Biochemist: Which surface of the target does this antibody Fv cover? Here are the sequences, each chain numbered sequentially rather than by an antibody scheme.

The target, a fibronectin type-III domain of Brother of CDO: APDRPTISTASETSVYVTWIPRGNGGFPIQSFRVEYKKLKKVGDWILATSAIPPSRLSVEITGLEKGTSYKFRVRALNMLGESEPSAPSRPYVVSG

The starting design: VH: QVQLQQSGPRLVRPSQTLSLTCAISGDSITNKYVDWSWIRQSPSRGLEWLGRTDVYSRVTNEYAVSVKSRITVNPDTSRNQFTLQLNSVTPEDTALYYCARVLNDDHGNYFDYWGQGTLVTVSS VL: QSALTQPASVSGSPGQSITISCTGTSSDFGADELVTWYQQHPDKAPKVLLYYDDQRASGVSSRFSGSKSGNTASLTISGLQAEDQADYHCSSLLKNGQYVFGGGTKLTVL

The two are predicted to dock like this:
Amino acid sequence: APDRPTISTASETSVYVTWIPRGNGGFPIQSFRVEYKKLKKVGDWILATSAIPPSRLSVEITGLEKGTSYKFRVRALNMLGESEPSAPSRPYVVSG
Amino acid sequence: QVQLQQSGPRLVRPSQTLSLTCAISGDSITNKYVDWSWIRQSPSRGLEWLGRTDVYSRVTNEYAVSVKSRITVNPDTSRNQFTLQLNSVTPEDTALYYCARVLNDDHGNYFDYWGQGTLVTVSS
Amino acid sequence: QSALTQPASVSGSPGQSITISCTGTSSDFGADELVTWYQQHPDKAPKVLLYYDDQRASGVSSRFSGSKSGNTASLTISGLQAEDQADYHCSSLLKNGQYVFGGGTKLTVL
């Protein structure tokens, strides 16, 4: 699993999510996935972006609600499947 | 059950370094859902967060702007503990110092376990 | 000089409801930032009551409730009891990664 991602400002409806990969469990990482969750709500994590190349360790996540707080997490995928998710990011308010 | 046990001197002279240790039992300093912080409390400034270390994630430590030039927080994974070093202290650094765990899991984000507190007096 | 302003003290009688406010004083704290409330009895470390403005931590009585409107968060204690006499602190994690605390409010019962 990657380390806890960090979040930074991109726009009023988007953020940059940045992560550091951990070991690959013996097989090369093929891609990453980013999931998010609105805070204060009970519910599952929502897939934001998948098929992120293994050379990329940052992505802009768009389509977020202005003024809403989110957490993000990242999974690595290899030929055996997807990893456990990273620990969630700290709470982050999408600017508005 | 998680417990944070503090140790360190209670009297420090001005211009010296304040050093405190926080020993963790019932959890690992490498727990991926937490980070570890120092907080102090004084009558004049109330509770004041000083800095944190996030051992699992290996991101750079973060420190409060007010003390950033003088503070270091050092984890020691082999002893399951972390330390505070605050350089060049003045009487304004006199306070009750706490170590604390910050929980950040799928459900919440807050300081959920605190050490017993160490009253540190800075005076000559 | 805290970034979050609380009244220095509030008081109430047993059975009453009281409200403690927490107001941001800088542009780093507004309508969207989330507030955590802590209770601190004398000679004890703070204990979390509410997080994310209004979510009760495990084991916390429903007499404690929270809200936030604009740059002001509120902690309400209903059915005030003697053991509620304590200091109350609000806190937030700002976008720049800084944790901040309010100056604290001393609640006196009776």

Structural biologist: It covers loops and strands rich in positive charge, including target Arg4, Arg22, Lys40, Lys71 and Arg90, alongside nonpolar residues such as Pro88, Pro91 and Val93. Every structure is computed, and every effect comes from comparing predicted interfaces, with nothing measured. Each design is compared with the baseline, meaning the best design so far.

Biochemist: What happens with heavy-chain Val34Glu, in CDR-H1?

Structural biologist: The valine only grazes target Arg4. Replacing it is predicted to be very harmful, and the antibody can no longer be placed reliably on the target. Glutamate might seem a natural partner for arginine, but the valine may support its own loop in a way a charged residue cannot.

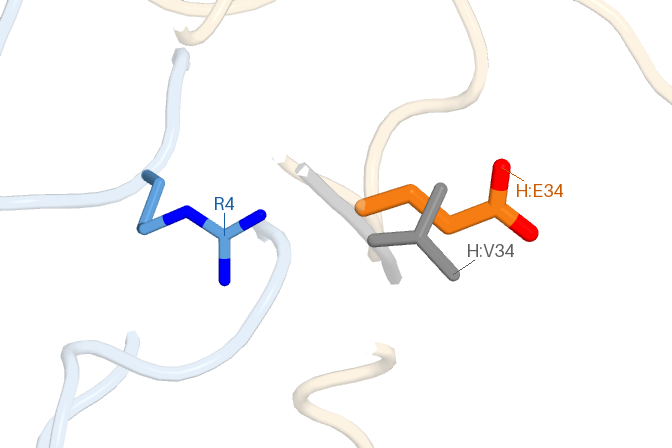
Heavy-chain Val34Glu beside target Arg4, with the old side chain gray, the new one orange and the target blue. These views use one predicted model apiece and draw its polar contacts as dashes; the text follows the consensus of the predictions, so the two can differ.

Biochemist: And light-chain Asp32Asn, in CDR-L1?

Structural biologist: The aspartate rests against target Gly67 and Val93. This substitution is predicted to be helpful and enters the baseline. Asparagine keeps the Gly67 contact, while light-chain Leu34 gains one with target Lys40 and light-chain Lys95 with target Tyr92. A neutral residue probably suits this uncharged patch, where aspartate has no salt bridge.

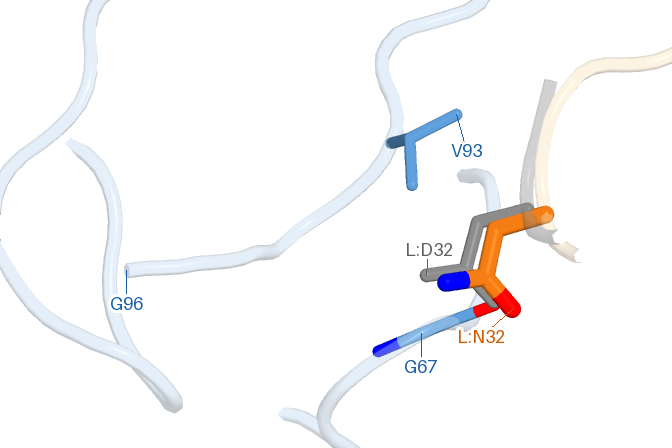
Light-chain Asp32Asn with target Gly67, Val93 and Gly96.

Biochemist: What about light-chain Lys95Arg, in CDR-L3?

Structural biologist: The lysine lies against target Tyr92 and hydrogen-bonds to Ser95. Arginine is predicted to be harmless, with no real gain, so lysine stays. It adds hydrogen bonds to target Thr9, Tyr92 and the backbone of Val93 and Gly96, but these may only repay the cost of shedding water and fixing a flexible side chain.

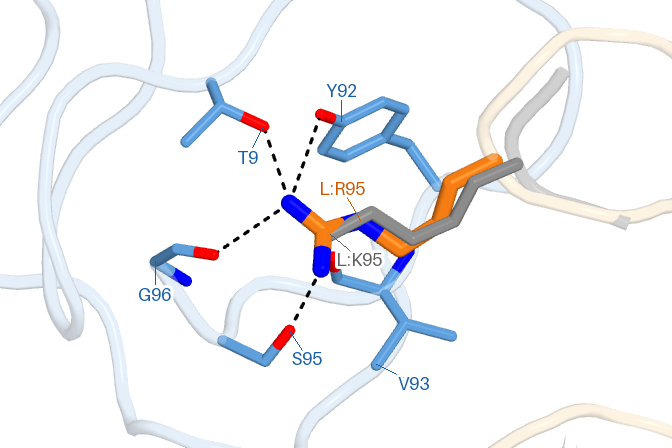
Light-chain Lys95Arg with target Thr9, Tyr92, Val93, Ser95 and Gly96.

Biochemist: How does light-chain Asn32Ser fare?

Structural biologist: The asparagine touches target Gly67. Serine is predicted to be helpful, and this design becomes the baseline. The new side chain merely brushes target Val93, so the contacts do not explain the improvement.

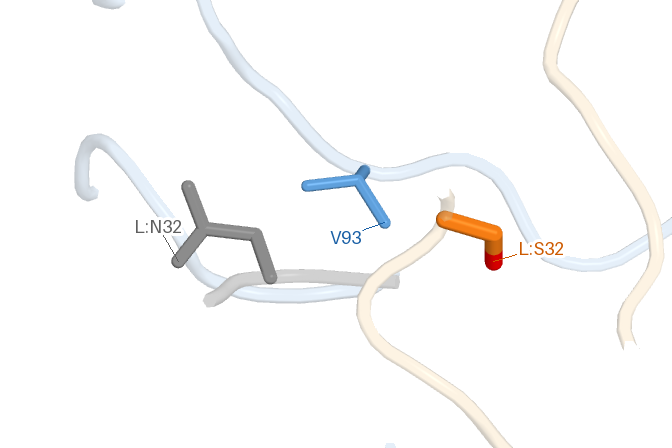
Light-chain Asn32Ser near target Val93, with the old binder laid onto the new pose.

Biochemist: What does light-chain Tyr52Phe do in CDR-L2?

Structural biologist: The tyrosine sits against target Leu39, Lys40 and Pro91 and hydrogen-bonds to Lys71. The substitution is predicted to be harmful. Phenylalanine preserves that packing but lacks the hydroxyl for the bond, which suggests the polar tip is useful. Heavy-chain Lys32 also loses contact with target Ser86.

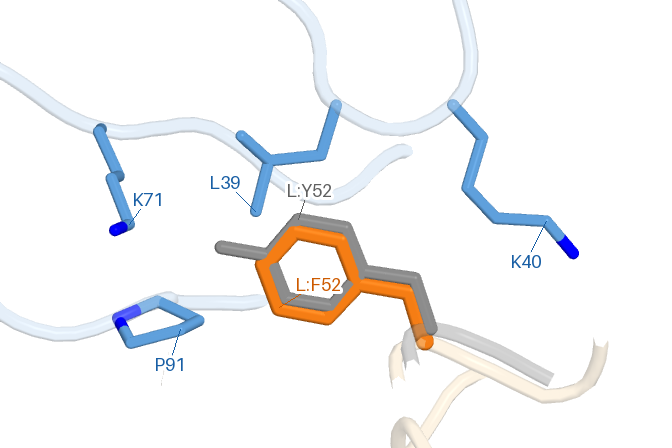
Light-chain Tyr52Phe with target Leu39, Lys40, Lys71 and Pro91.

Biochemist: And heavy-chain Asn104Gly, in CDR-H3?

Structural biologist: The asparagine hydrogen-bonds to target Lys71 and the backbone of Pro88 and Ser89, and leans on Arg90. Glycine is predicted to be severely harmful, leaving no dependable binding arrangement. Removing the side chain probably takes away an anchor, and glycine may loosen the loop as well.

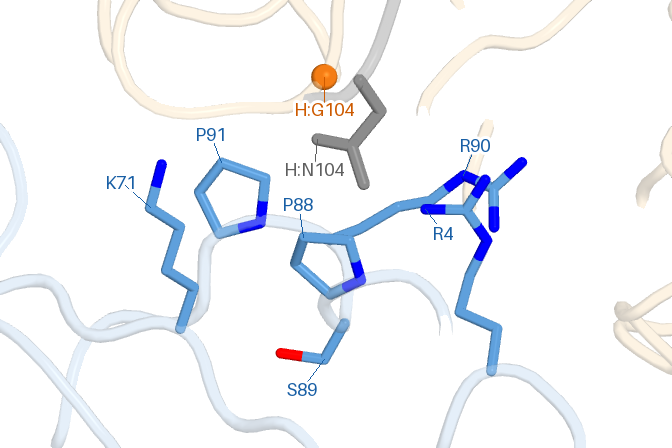
Heavy-chain Asn104Gly with target Lys71, Pro88, Ser89 and Arg90.

Biochemist: In the same loop, what about heavy-chain Asp106Ile?

Structural biologist: The aspartate both touches and hydrogen-bonds to target Trp45, and its backbone bonds to target Lys37. Isoleucine is predicted to be very harmful, and the modelled complex is too uncertain to read. A branched hydrocarbon likely fits poorly where an acid can accept hydrogen bonds and offset nearby positive charge.

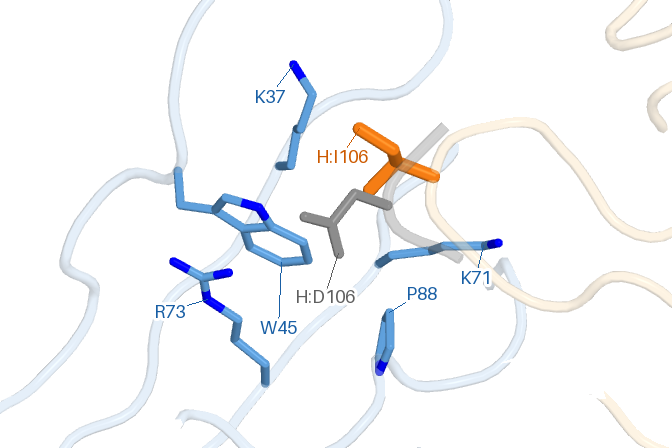
Heavy-chain Asp106Ile with target Lys37, Trp45, Lys71 and Arg73.

Biochemist: What comes of heavy-chain Gly108Arg?

Structural biologist: This CDR-H3 glycine hydrogen-bonds through its backbone to target Lys71. Arginine is predicted to be helpful and joins light-chain Ser32 in the baseline. The backbone bond persists, but the side chain adds no contact. Hydrogen bonds actually disappear between heavy-chain Asp106 and target Lys37, and between light-chain Tyr52 and target Lys71, leaving the gain unexplained.

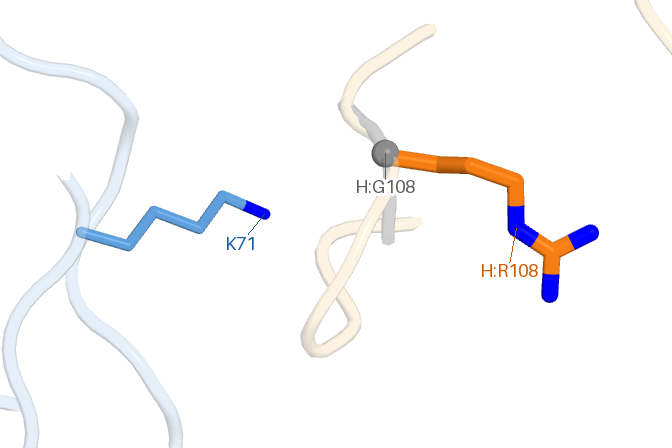
Heavy-chain Gly108Arg beside target Lys71.

Biochemist: How about heavy-chain Lys32Ile, in CDR-H1?

Structural biologist: The lysine hydrogen-bonds to the backbone of target Pro85 and runs along Ser86 and Ala87. This substitution is predicted to be strongly harmful. Isoleucine keeps the Ala87 contact and bonds through its backbone to target Arg4, while neighbouring contacts rearrange around target Asp3 and Arg4. These apparently cannot replace lysine's reach and its bond to Pro85.

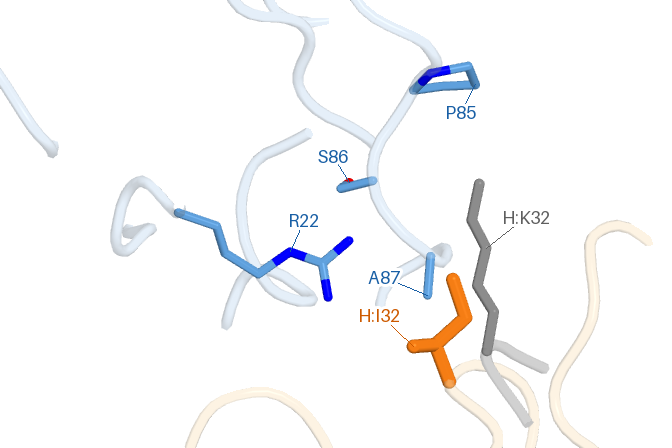
Heavy-chain Lys32Ile with target Pro85, Ser86 and Ala87.

Biochemist: And light-chain Ser32Leu?

Structural biologist: In the current baseline, the serine rests against target Gly67 and Val93. Leucine is predicted to be harmless but no better, so serine stays. Leucine has no consistent contact, while light-chain Glu33 and Leu34 pick up target Val93 and some other light-chain contacts lapse. The loop seems able to redistribute its packing.

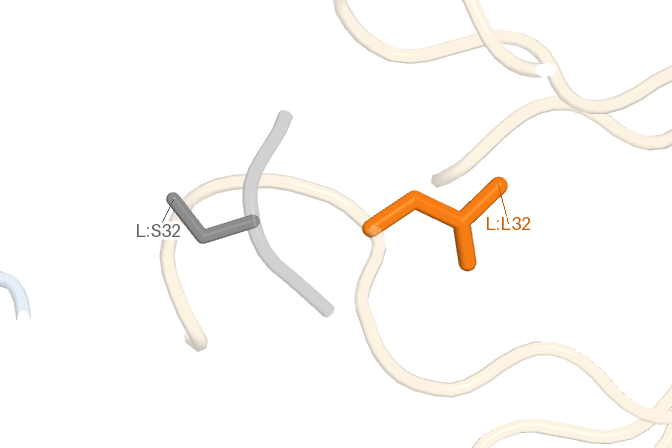
Light-chain Ser32Leu, with the old binder laid onto the new pose and no target residue close enough to draw.

Biochemist: What happens with heavy-chain Asn109Phe, in CDR-H3?

Structural biologist: The asparagine touches target Pro91. The substitution is predicted to be neutral and is not carried forward. The ring meets both target Arg90 and Pro91, and light-chain Tyr52 regains its bond to target Lys71. However, that tyrosine loses Pro91 and heavy-chain Asn104 loses Arg90, so gains and losses may cancel.

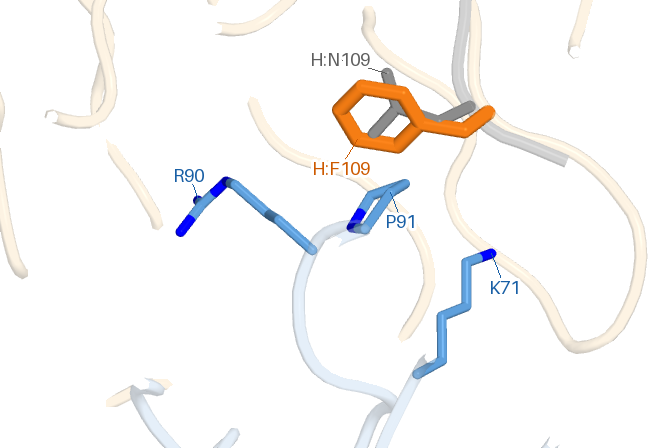
Heavy-chain Asn109Phe with target Lys71, Arg90 and Pro91.

Biochemist: What about reversing a charge, with heavy-chain Lys32Glu?

Structural biologist: The lysine again lies along target Ser86 and Ala87, bonded to the Pro85 backbone. Glutamate is predicted to be very harmful. It trades those contacts for a salt bridge with target Arg22 and a bond from its backbone to target Arg4. Like isoleucine, its side chain cannot donate a hydrogen bond to Pro85, which may matter more than complementing the target's charge.

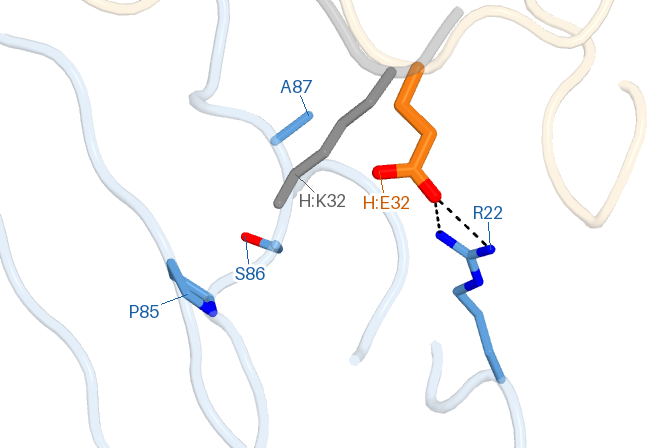
Heavy-chain Lys32Glu with target Arg22, Pro85, Ser86 and Ala87.

Biochemist: How does light-chain Ser32Ala compare?

Structural biologist: The serine contacts target Gly67 and Val93. Alanine is predicted to be harmless, without displacing the baseline. It just skims Val93, while light-chain Leu34 gains contact with target Pro91 and Val93. With serine, alanine and leucine about level, neither the hydroxyl nor a particular size seems necessary.

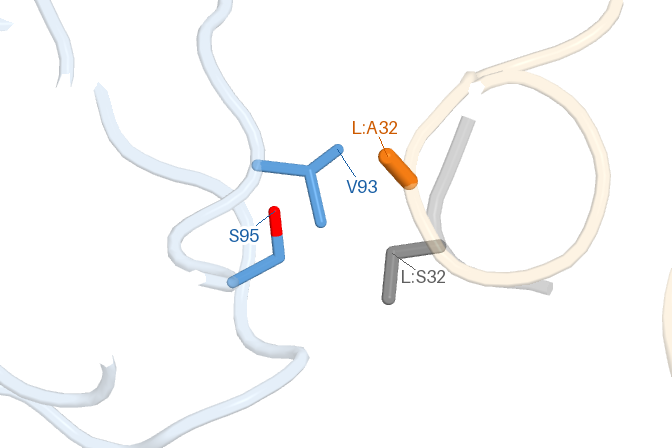
Light-chain Ser32Ala near target Val93 and Ser95, with the old binder laid onto the new pose.

Biochemist: And light-chain Leu93Ser, in CDR-L3?

Structural biologist: The leucine presses against target Arg90. Serine is predicted to be harmful. It makes no lasting target contact, and heavy-chain Asn104 also loses its packing against Arg90. Arginine has a hydrocarbon stem beneath its charged tip, and leucine may help hold the side chain in place through nonpolar contact.

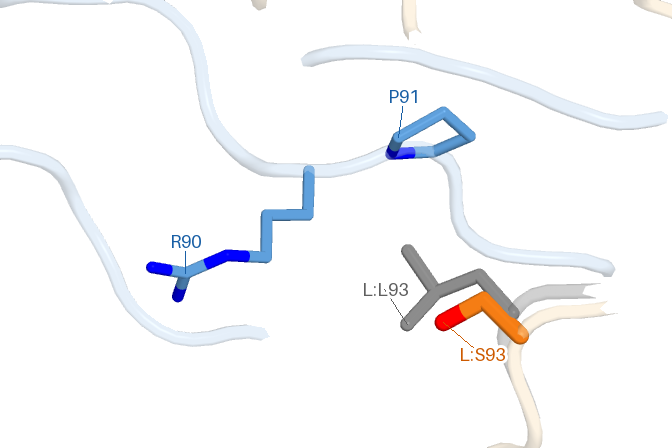
Light-chain Leu93Ser with target Arg90 and Pro91.

Biochemist: What does heavy-chain Asn104Leu do?

Structural biologist: The asparagine bonds to target Lys71 and the Pro88 and Ser89 backbone, besides touching Arg90. Leucine is predicted to be harmful. It lies against target Arg4 and Arg90 but makes none of those hydrogen bonds. Taken with glycine, this suggests that filling the space only partly replaces the amide.

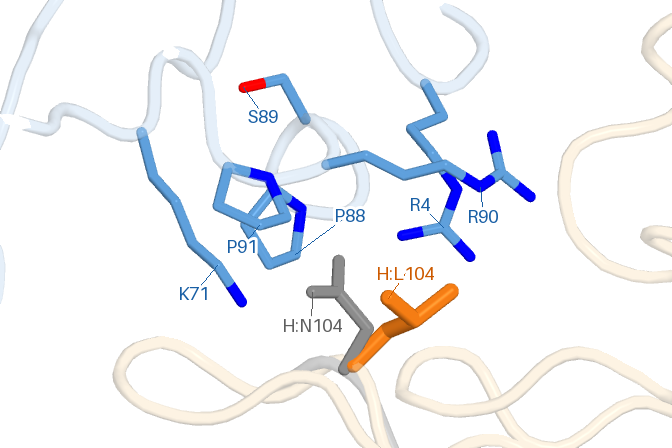
Heavy-chain Asn104Leu with target Arg4, Lys71, Pro88, Ser89 and Arg90.

Biochemist: What about heavy-chain His107Tyr, in CDR-H3?

Structural biologist: The histidine has only glancing contact with target Lys37 and Lys71. Tyrosine is predicted to be harmless, with no advantage, so histidine remains. The new ring is just as loosely engaged, suggesting that neither contributes much to the interface.

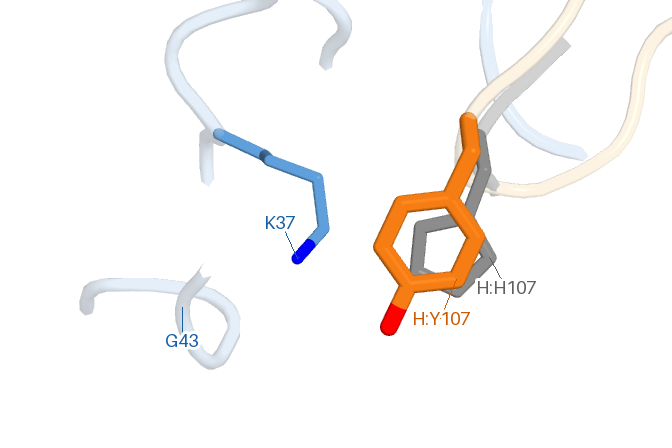
Heavy-chain His107Tyr with target Lys37 and Gly43.

Biochemist: And light-chain Leu93Val?

Structural biologist: The leucine sits against target Arg90. Valine is predicted to be very harmful. It has no stable target contact, heavy-chain Asn104 loses Arg90, and light-chain Tyr52 loses target Pro91 despite regaining its bond to Lys71. Both valine and serine seem too short, though the contacts do not clearly explain why valine fares worse.

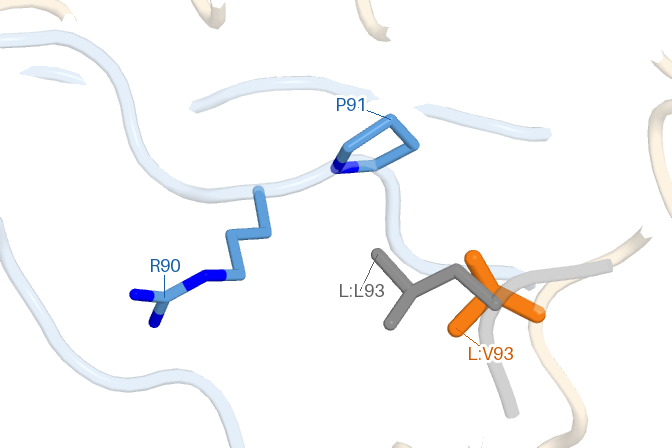
Light-chain Leu93Val with target Arg90 and Pro91.

Biochemist: Which design comes out best overall?

Structural biologist: The one carrying light-chain Asp32Ser, reached through asparagine, and heavy-chain Gly108Arg. Together they are predicted to be very helpful relative to the start, and the interface is modelled with confidence.

Its sequence is: VH: QVQLQQSGPRLVRPSQTLSLTCAISGDSITNKYVDWSWIRQSPSRGLEWLGRTDVYSRVTNEYAVSVKSRITVNPDTSRNQFTLQLNSVTPEDTALYYCARVLNDDHRNYFDYWGQGTLVTVSS VL: QSALTQPASVSGSPGQSITISCTGTSSDFGASELVTWYQQHPDKAPKVLLYYDDQRASGVSSRFSGSKSGNTASLTISGLQAEDQADYHCSSLLKNGQYVFGGGTKLTVL

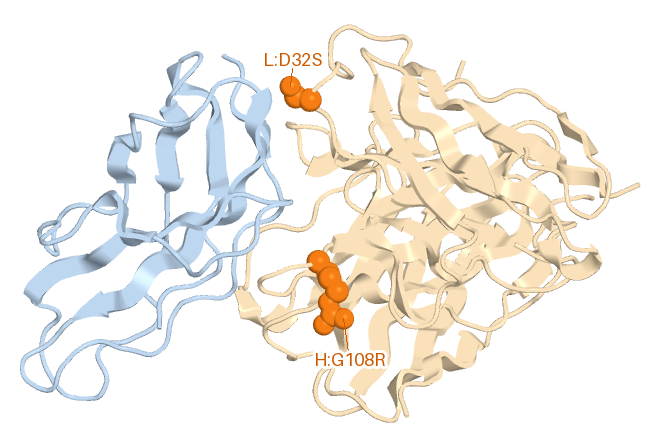
The whole final complex, with the target pale blue, the binder pale orange, and light-chain Ser32 and heavy-chain Arg108 as orange spheres.

Biochemist: So what does this target want from a binder?

Structural biologist: The predictions favor well-placed polar groups: heavy-chain Lys32 reaching the target's Pro85 backbone, heavy-chain Asn104 linking target Lys71 with the Pro88 and Ser89 backbone, and heavy-chain Asp106 meeting target Trp45 and, in the best design, forming a salt bridge with Arg73. They also favor the length of light-chain Leu93 against target Arg90, and tyrosine over phenylalanine at light-chain position 52, although its hydrogen bond comes and goes. Heavy-chain Asp35 and Asp54 pair with target Arg90, and light-chain Asp53 with target Lys40, but no substitution tests them.

Light-chain position 32 does best with uncharged serine, alanine or leucine, and heavy-chain position 108 prefers arginine to glycine for unclear reasons. Heavy-chain positions 107 and 109 and light-chain position 95 tolerate the replacements tried without benefit. The predictions argue against making the polar anchors hydrophobic, shortening light-chain Leu93, or placing glutamate at heavy-chain positions 32 or 34 simply because the target surface is positive.